A surface that mixes hydrocarbon with charge asks a binder to cover nonpolar side chains without depriving their charged neighbors of water or a partner. This site, on a Fido domain-containing protein from the PVC group of bacteria, posed that problem: its largely helical face carried leucine, valine, isoleucine and phenylalanine among glutamates and arginines.

Target sequence: MEQPAFLTWELMVVLHRISLEEWGGIDGVRDRAGLESALGSAENVFFYGGGDLHEIAAAYAFHLAESQGFLDGNKRTAIACATTFLEFNGCIDHAEDLVLYDAMIAIARQEMDKAGLAAVLRAQFPRR

Starting nanobody (VHH): EVQLVESGGGLVQAGGSLRLSCVASGITSDLKFMAWYRQPPGNERDWVATILRNRLYYADSVKGRFTVSRDNAKNTLYLQMNSLEPEDTATYYCWDGQRNIWGQGTLVTVSS

Predicted starting complex, target first:
């Protein structure tokens, strides 16, 4: 697999600001190192794990939400990052927002893991 | 290779207007994920506005005064700036968020 177009810090911050515009919440970064680590963890799925696009996207969503690195909007930003990554890399958006948000709630309750999230993303964002 | 070139900056009186252009070359698809940033003298780069697919988002400080638009036939992103204030003085940068490419910037100076 060709190297994917990975998310950058700047794009993550833009997606976070957009999330606050749509859903409300307080702007701010609580833990910059945690956010940087989350972005790197998703890249490592490709570089060291041999993961596909959906596994990388699930890692973005999982690690960004788990980092709690923003004051507000962590789940919404995590979803936006994962879905934007998939779109940048050629996947078609068939998703319903509630399906993804419910998956993030399941992650927070430890009822779903990253592999389960990748399966949800695979169903919702098929490759073209 | 993709390049972004901004233009339209200059000196303007407070209350005035300017339109900035960002011409993208080497792009084979629509300008779907683009933003304007600005860097005031001696300060960090601040987000101004984003076009994401068909939705527009603005920083609180520019809402109602600035409008972003695009012309895909010309591969150009625009920033219409109205009711300019001295605090809008900055170098304005165009950014392609999908490719993570920045323009070189265009200077806007708003005098009292």
């Amino acid at each position: 697999m060709e190297q994917p177009a990975f998310l950058t810090w700047e794009l993550m911050v833009v997606l976070h600001r957009i999330s606050l515009e749509e859903w409300g919440g307080i702007d701010g970064v609580r833990d910059r190192a945690g956010l940087e680590s989350a972005l790197g963890s998703a890249e490592n799925v490709f570089f060291y794990g041999g993961g596909d696009l959906h596994e990388i996207a699930a890692a973005y969503a999982f690690h960004l939400a788990e980092s709690q690195g923003f004051l507000d909007g962590n789940k919404r930003t995590a979803i936006a990052c994962a879905t934007t990554f998939l779109e940048f890399n050629g996947c078609i958006d068939h998703a319903e927002d509630l399906v993804l948000y419910d998956a993030m709630i399941a992650i927070a309750r430890q009822e779903m893991d990253k592999a389960g999230l990748a399966a949800v993303l695979r169903a919702q964002f098929p490759r073209r | 290779e993709v390049q972004l070139v901004e233009s339209g900056g200059g000196l303007v009186q407070a209350g005035g207007s300017l339109r900035l252009s960002c011409v993208a070359s080497g792009i084979t698809s629509d300008l779907k994920f683009m933003a304007w940033y600005r860097q005031p003298p001696g300060n960090e780069r601040d987000w101004v506005a984003t076009i994401l697919r068909n939705r527009l988002y603005y920083a609180d400080s520019v809402k109602g005064r600035f409008t972003v638009s695009r012309d895909n036939a010309k591969n150009t992103l625009y920033l219409q700036m109205n009711s300019l204030e001295p605090e809008d003085t900055a170098t304005y940068y165009c950014w392609d968020g999908q490719r993570n490419i920045w323009g070189q910037g265009t200077l806007v100076t708003v005098s009292s």

All structures and binding effects described here were computed, not measured, and may be mistaken. Residues are numbered sequentially along each chain, not by an antibody scheme. Every mutation was made in the binder, on the best design so far, called the baseline.

## Trial 1: Across the CDRs

The first trial combined K32→Y/R53→H/Q98→R. K32 in CDR1 had grazed the target's E87, R53 in CDR2 had packed against E87 and formed a salt bridge with it, and Q98 in CDR3 had rested on the target's F88. Predicted binding was weaker. Y32 and R98 both lay against F88, while H53 hydrogen-bonded to E87. Giving up the ion pair may have been costly, though no mutation could be blamed individually.

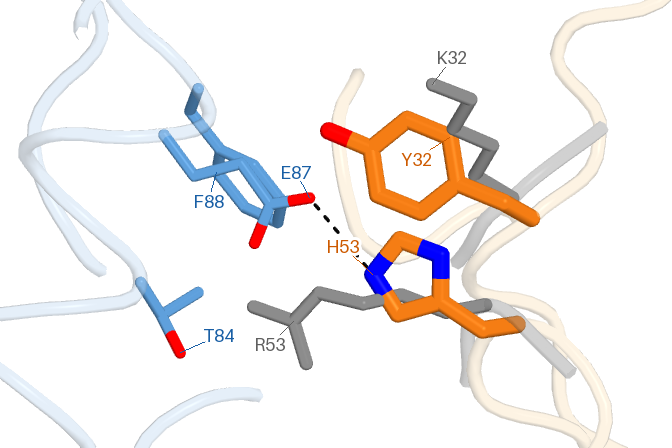
K32→Y and R53→H with target T84, E87 and F88; old side chains are gray, new ones orange and target residues blue. In every panel, a dashed line is a polar contact in that particular model; only those that persist from model to model count as bonds in the text.

## Trial 2: Position 98

Q98→R was tried alone, replacing the glutamine that lay on the target's F88. Predicted affinity hardly moved, and the baseline stood. Arginine kept the packing and hydrogen-bonded to the F88 backbone, so it seemed an adequate substitute and an unlikely sole cause of the previous loss.

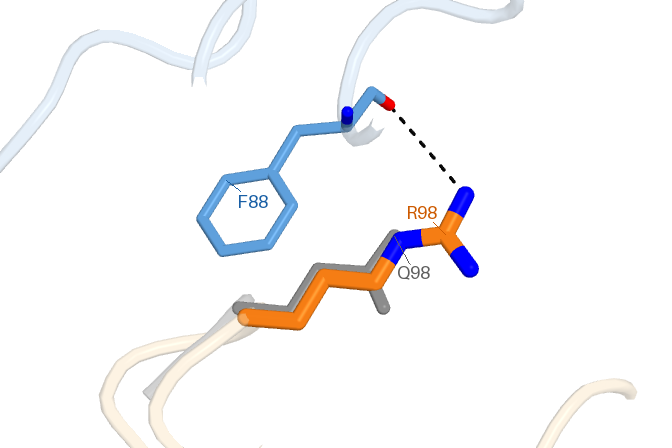
Q98→R with target F88.

## Trial 3: Positions 32 and 97

In K32→Y/G97→A, the lysine had brushed the target's E87, and the CDR3 glycine had barely reached its L11 and F88. The pair outperformed the start in silico and became the baseline. Y32 found no stable partner, A97 remained a marginal contact, and binder R53 and Y57 lost packing against target glutamates. The contacts did not explain the gain, although alanine might have stiffened the loop.

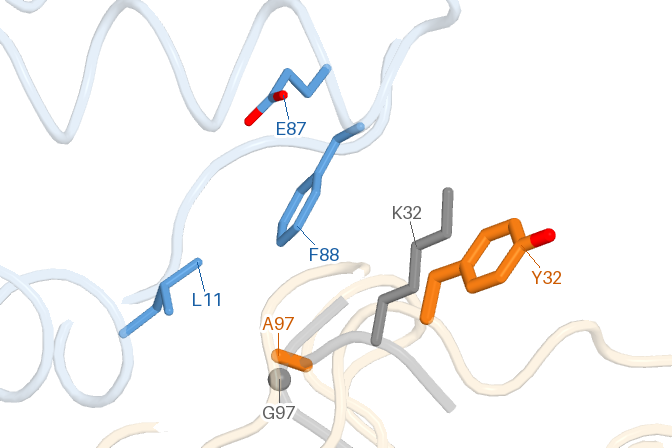
G97→A and K32→Y with target L11, E87 and F88.

## Trial 4: Position 52

L52→W enlarged a CDR2 residue that had only skimmed the target's L15. The calculation showed no clear preference, and leucine stayed. Tryptophan packed against target L15 and I18, and binder F33 gained contact with L11, V14 and L15. A fuller set of nonpolar contacts was apparently not enough to improve the design.

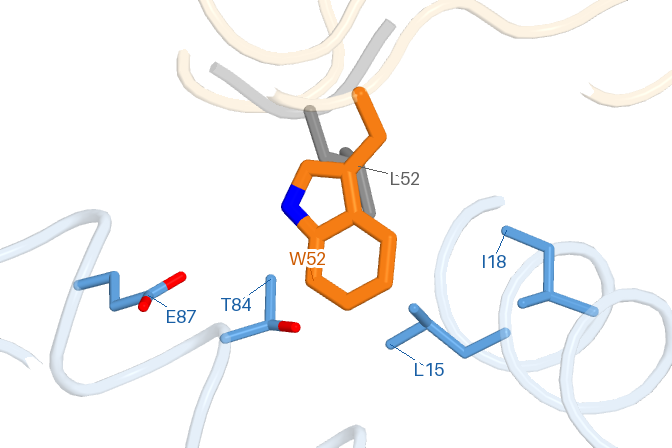
L52→W with target L15, I18, T84 and E87.

## Trial 5: Three methionines

Next came F33→M/W95→M/A97→M. F33 in CDR1 had lain on the target's F88, W95 in CDR3 had covered its E10 and L11, and A97 had grazed L11 and F88. Predicted affinity fell.

The binder shifted position. M33 kept F88, M95 retained only E10, and M97 packed on L11 and V14 with a backbone hydrogen bond to target T8. Despite new polar contacts from the framework, binder Q98 lost its packing and backbone hydrogen bond with F88, and binder K63 its salt bridge to target E21. Flexible chains may have located the binder less well than aromatic rings, or the bulk at 97 may have displaced it.

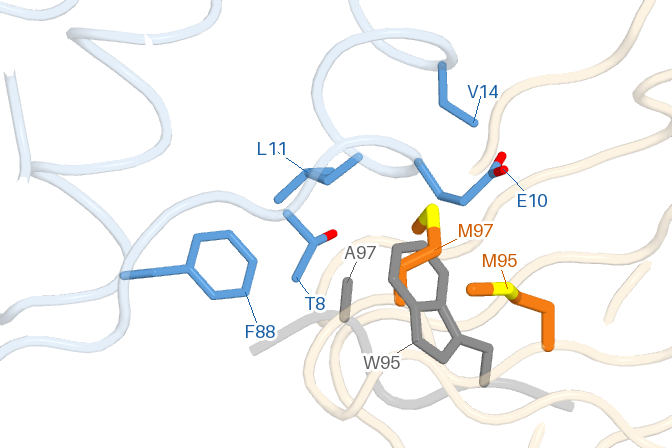
A97→M and W95→M with target T8, E10, L11, V14 and F88.

## Trial 6: Position 55

R55→K exchanged one positive side chain for another at a CDR2 position with no persistent target contact in this baseline. Predicted binding was essentially unchanged, and arginine was retained. Lysine found no partner either, which probably explained the indifference.

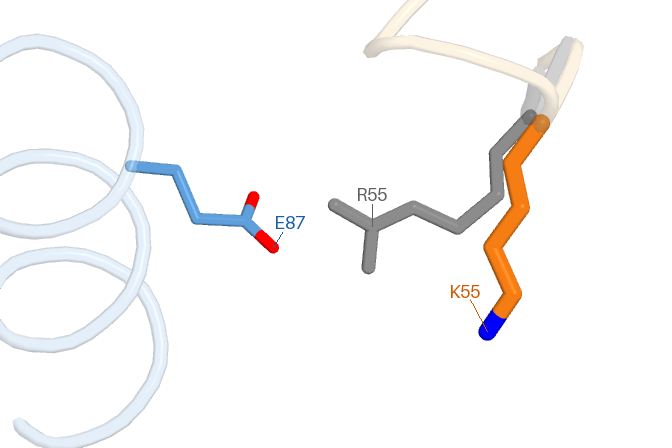
R55→K with target E87.

## Trial 7: The glutamine in CDR3

Q98→L replaced a residue that, in this baseline, both packed on the target's F88 and hydrogen-bonded to its backbone. The mutation was disfavored by the calculation. Leucine preserved the packing but lost the bond. Since arginine had supplied both and been tolerated, the position appeared to need a suitably placed hydrogen-bond donor.

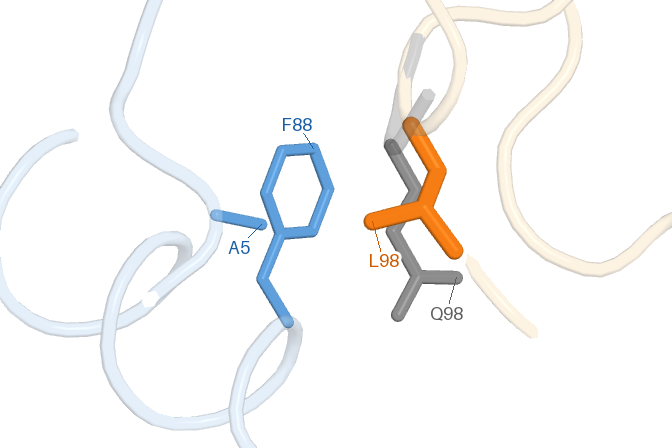
Q98→L with target A5 and F88.

## Trial 8: Position 57

Y57→K altered the CDR2 tyrosine lying against the target's I18. This variant underperformed in silico. Lysine still touched I18 and added a salt bridge to target E22. An exposed ion pair competes with water, and this one may not have repaid the loss of a broad ring over the isoleucine.

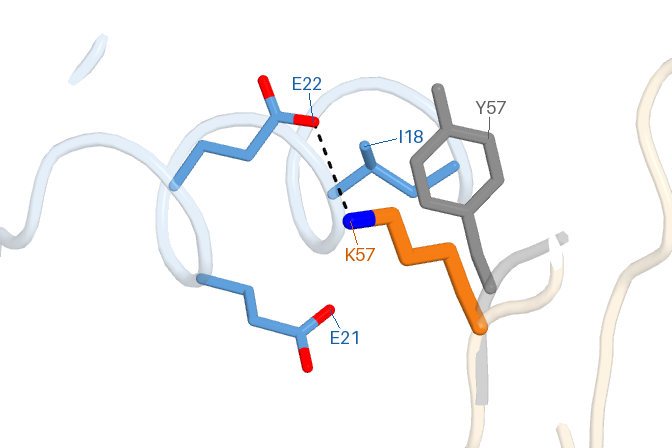
Y57→K with target I18, E21 and E22.

## Trial 9: Positions 32 and 98

Y32→I/Q98→Y changed a tyrosine with no lasting target contact and the glutamine bonded to the backbone of the target's F88. Predicted binding was much weaker. I32 stayed unengaged, while Y98 packed on F88 without the hydrogen bond. Binder T50 lost target V14, although F33 gained nonpolar contacts. The missing bond echoed the leucine result, but either mutation could have contributed.

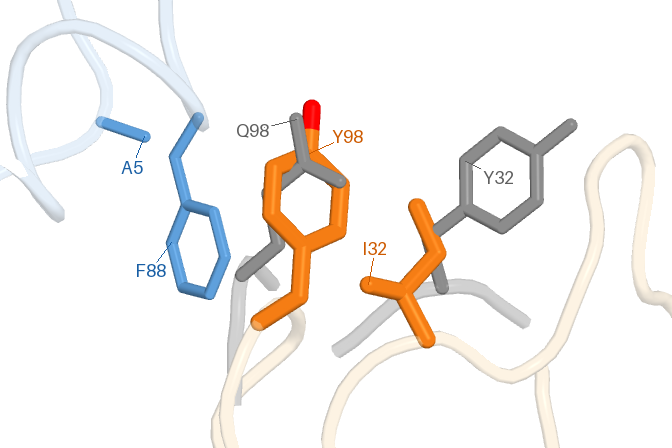
Q98→Y and Y32→I with target A5 and F88.

## Trial 10: CDR2 and CDR3

Before T50→L/Y57→G/Q98→R, T50 in CDR2 had touched the target's V14, Y57 its I18, and Q98 its F88 through packing and the backbone bond. Predicted affinity rose, and all three mutations entered the baseline.

L50 spanned target L11, V14 and I18, G57 scarcely reached I18, and R98 preserved both interactions with F88. In the binder's framework, W47 gained I18 and D46 paired with target R17, though D60 approached the like-charged target E21. Leucine's fit to the nonpolar helix face was a plausible cause, which this trial alone could not establish.

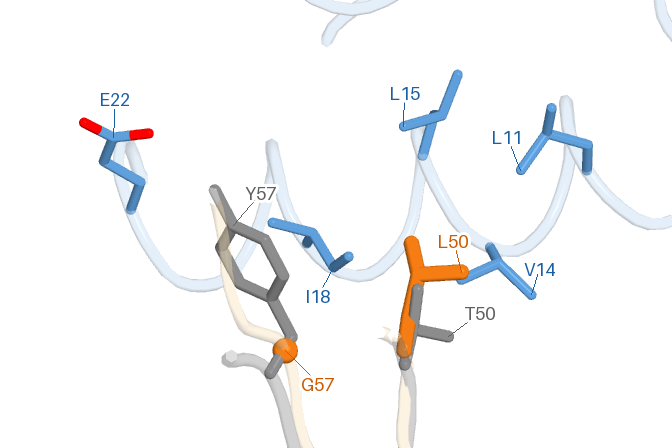
T50→L and Y57→G with target L11, V14, L15, I18 and E22.

## Trial 11: A charge at 52

L52→R replaced a leucine in light contact with the target's L15, T84 and F88. The calculation disfavored it. Arginine hydrogen-bonded to T84 and formed a salt bridge with target E87, but the D46 bridge to R17 disappeared, binder W47 lost V14, and F33 traded E87 for L11 and V14. As tryptophan had been tolerated, charge and the accompanying rearrangement seemed likelier causes than size.

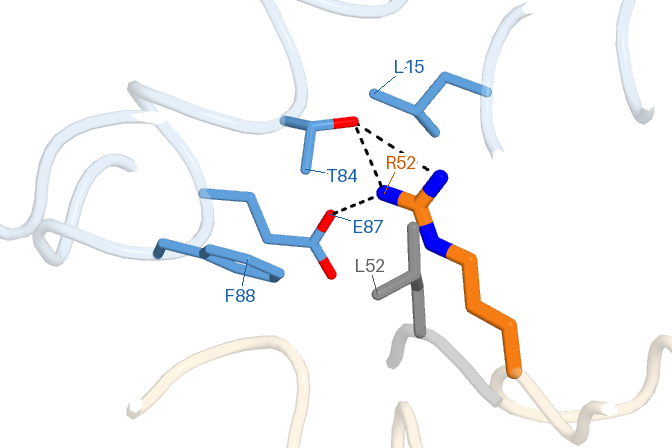
L52→R with target L15, T84, E87 and F88.

## Trial 12: A charge at 97

A97→D changed an alanine that by now packed against the target's L11. Predicted affinity dropped sharply. Aspartate occupied the same spot against L11, where its carboxylate probably lost hydration without gaining a compensating partner.

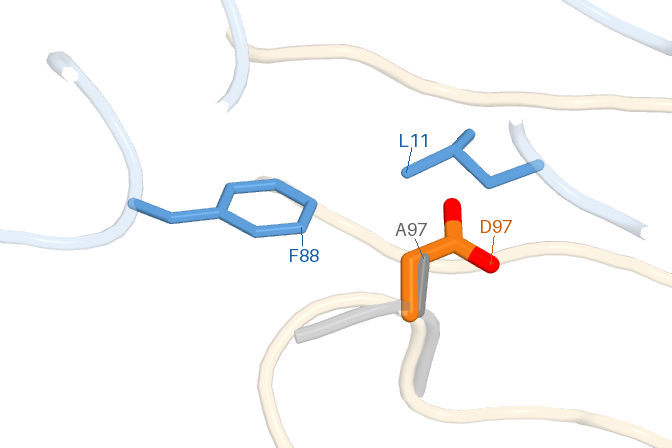
A97→D with target L11 and F88.

## Trial 13: Positions 50, 52 and 98

L50→T/L52→R/R98→L altered the leucine across target L11, V14 and I18, the leucine grazing L15, T84 and F88, and the arginine bonded to F88's backbone. The design underperformed badly in silico. No reliable binding arrangement emerged, so new contacts could not be assigned. Arginine at 52 and leucine at 98 had each been disfavored already, and their costs may have compounded.

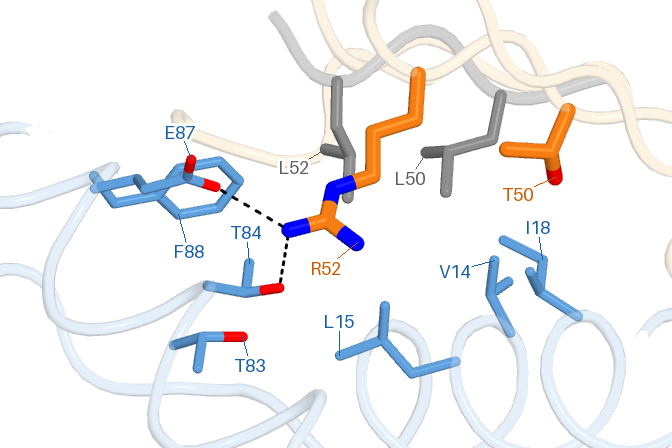
L50→T and L52→R with target V14, L15, I18, T83, T84, E87 and F88.

## Trial 14: The glycine in CDR2

G57→Y restored the original residue where glycine had barely met the target's I18. Predicted binding was stronger, and tyrosine joined the baseline. Its ring packed on I18 again, and binder R55 formed a salt bridge with target E87. Tyrosine had now surpassed both lysine and glycine, suggesting that broad coverage mattered and that trial 10 had gained despite its glycine.

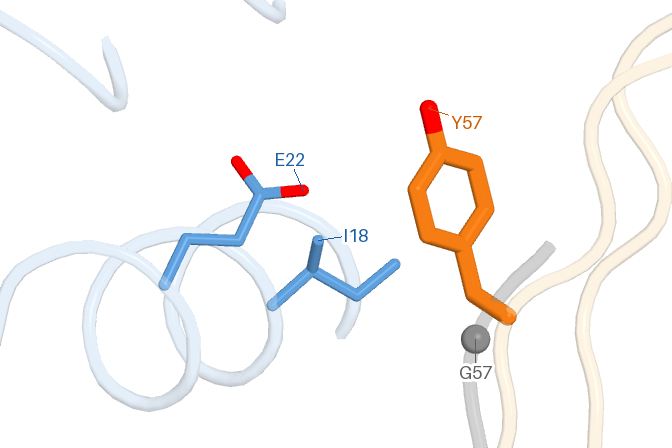
G57→Y with target I18 and E22.

## Trial 15: Positions 33 and 98

In F33→L/R98→G, the phenylalanine had packed on target E87 and F88, and the arginine had held F88 by packing and the backbone bond. The calculation strongly disfavored the pair. L33 kept only F88, G98 merely brushed target A5, and binder L50 lost L11 and I18. New contacts from binder Y32 to F88 and R53 to E87 evidently did not compensate. Loosening the hold around F88 may have unsettled the neighboring patch too.

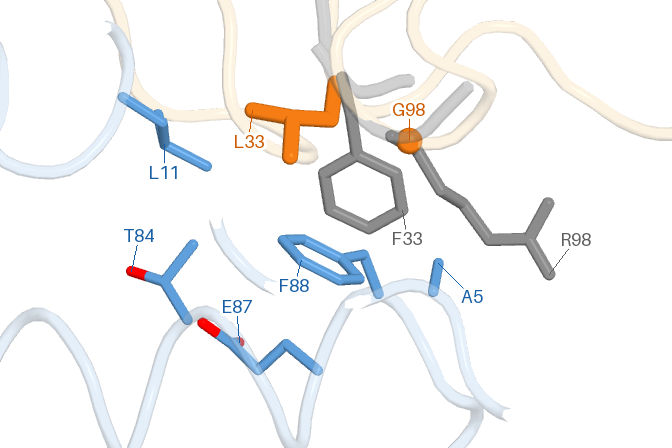
F33→L and R98→G with target A5, L11, T84, E87 and F88.

## Trial 16: Position 50

L50→T reverted only the leucine lying across the target's L11, V14 and I18. Predicted affinity declined. The shorter, more polar threonine reached just V14. This isolated a benefit of leucine, most likely its continuous cover of successive helical turns.

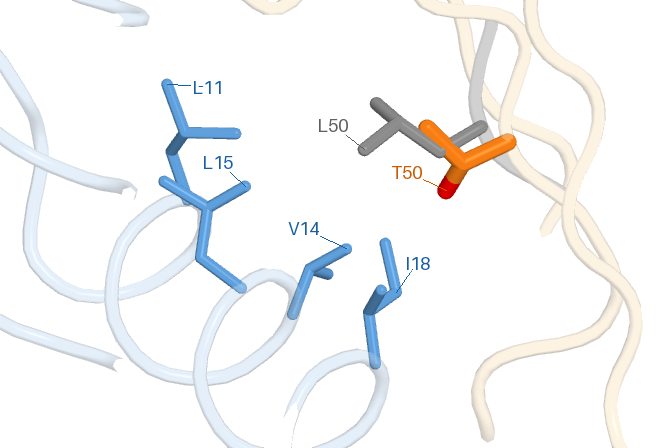
L50→T with target L11, V14, L15 and I18.

## What the site favored

The best design was that of trial 14, carrying K32→Y/T50→L/G97→A/Q98→R. It far outperformed the start in silico, with a confidently modelled interface.

Final sequence: EVQLVESGGGLVQAGGSLRLSCVASGITSDLYFMAWYRQPPGNERDWVALILRNRLYYADSVKGRFTVSRDNAKNTLYLQMNSLEPEDTATYYCWDARRNIWGQGTLVTVSS

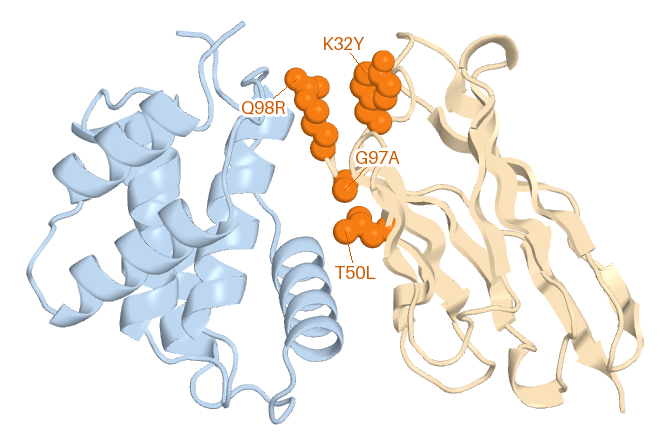
The final complex, with the target pale blue, the binder pale orange and side chains differing from the start as orange spheres.

The predictions favored nonpolar cover for the target's L11, V14 and I18, supplied by leucine at binder position 50 and tyrosine at 57, alongside W47 and W95. At the target's F88, they favored glutamine or arginine at 98, each able to pack and hydrogen-bond to the backbone. F33 also lay there, but neither it nor W95 was tested alone. Alanine suited 97, although its benefit was never separated from that of Y32.

Around this core, binder D46, R55 and K63 formed modelled salt bridges with target R17, E87 and E21. Adding such pairs at the expense of nonpolar residues was disfavored at 52 and 57. The predictions also argued against losing the hydrogen bond at 98, shrinking 50 or 57, and, most strongly among single mutations, placing a carboxylate at 97 against the target's L11.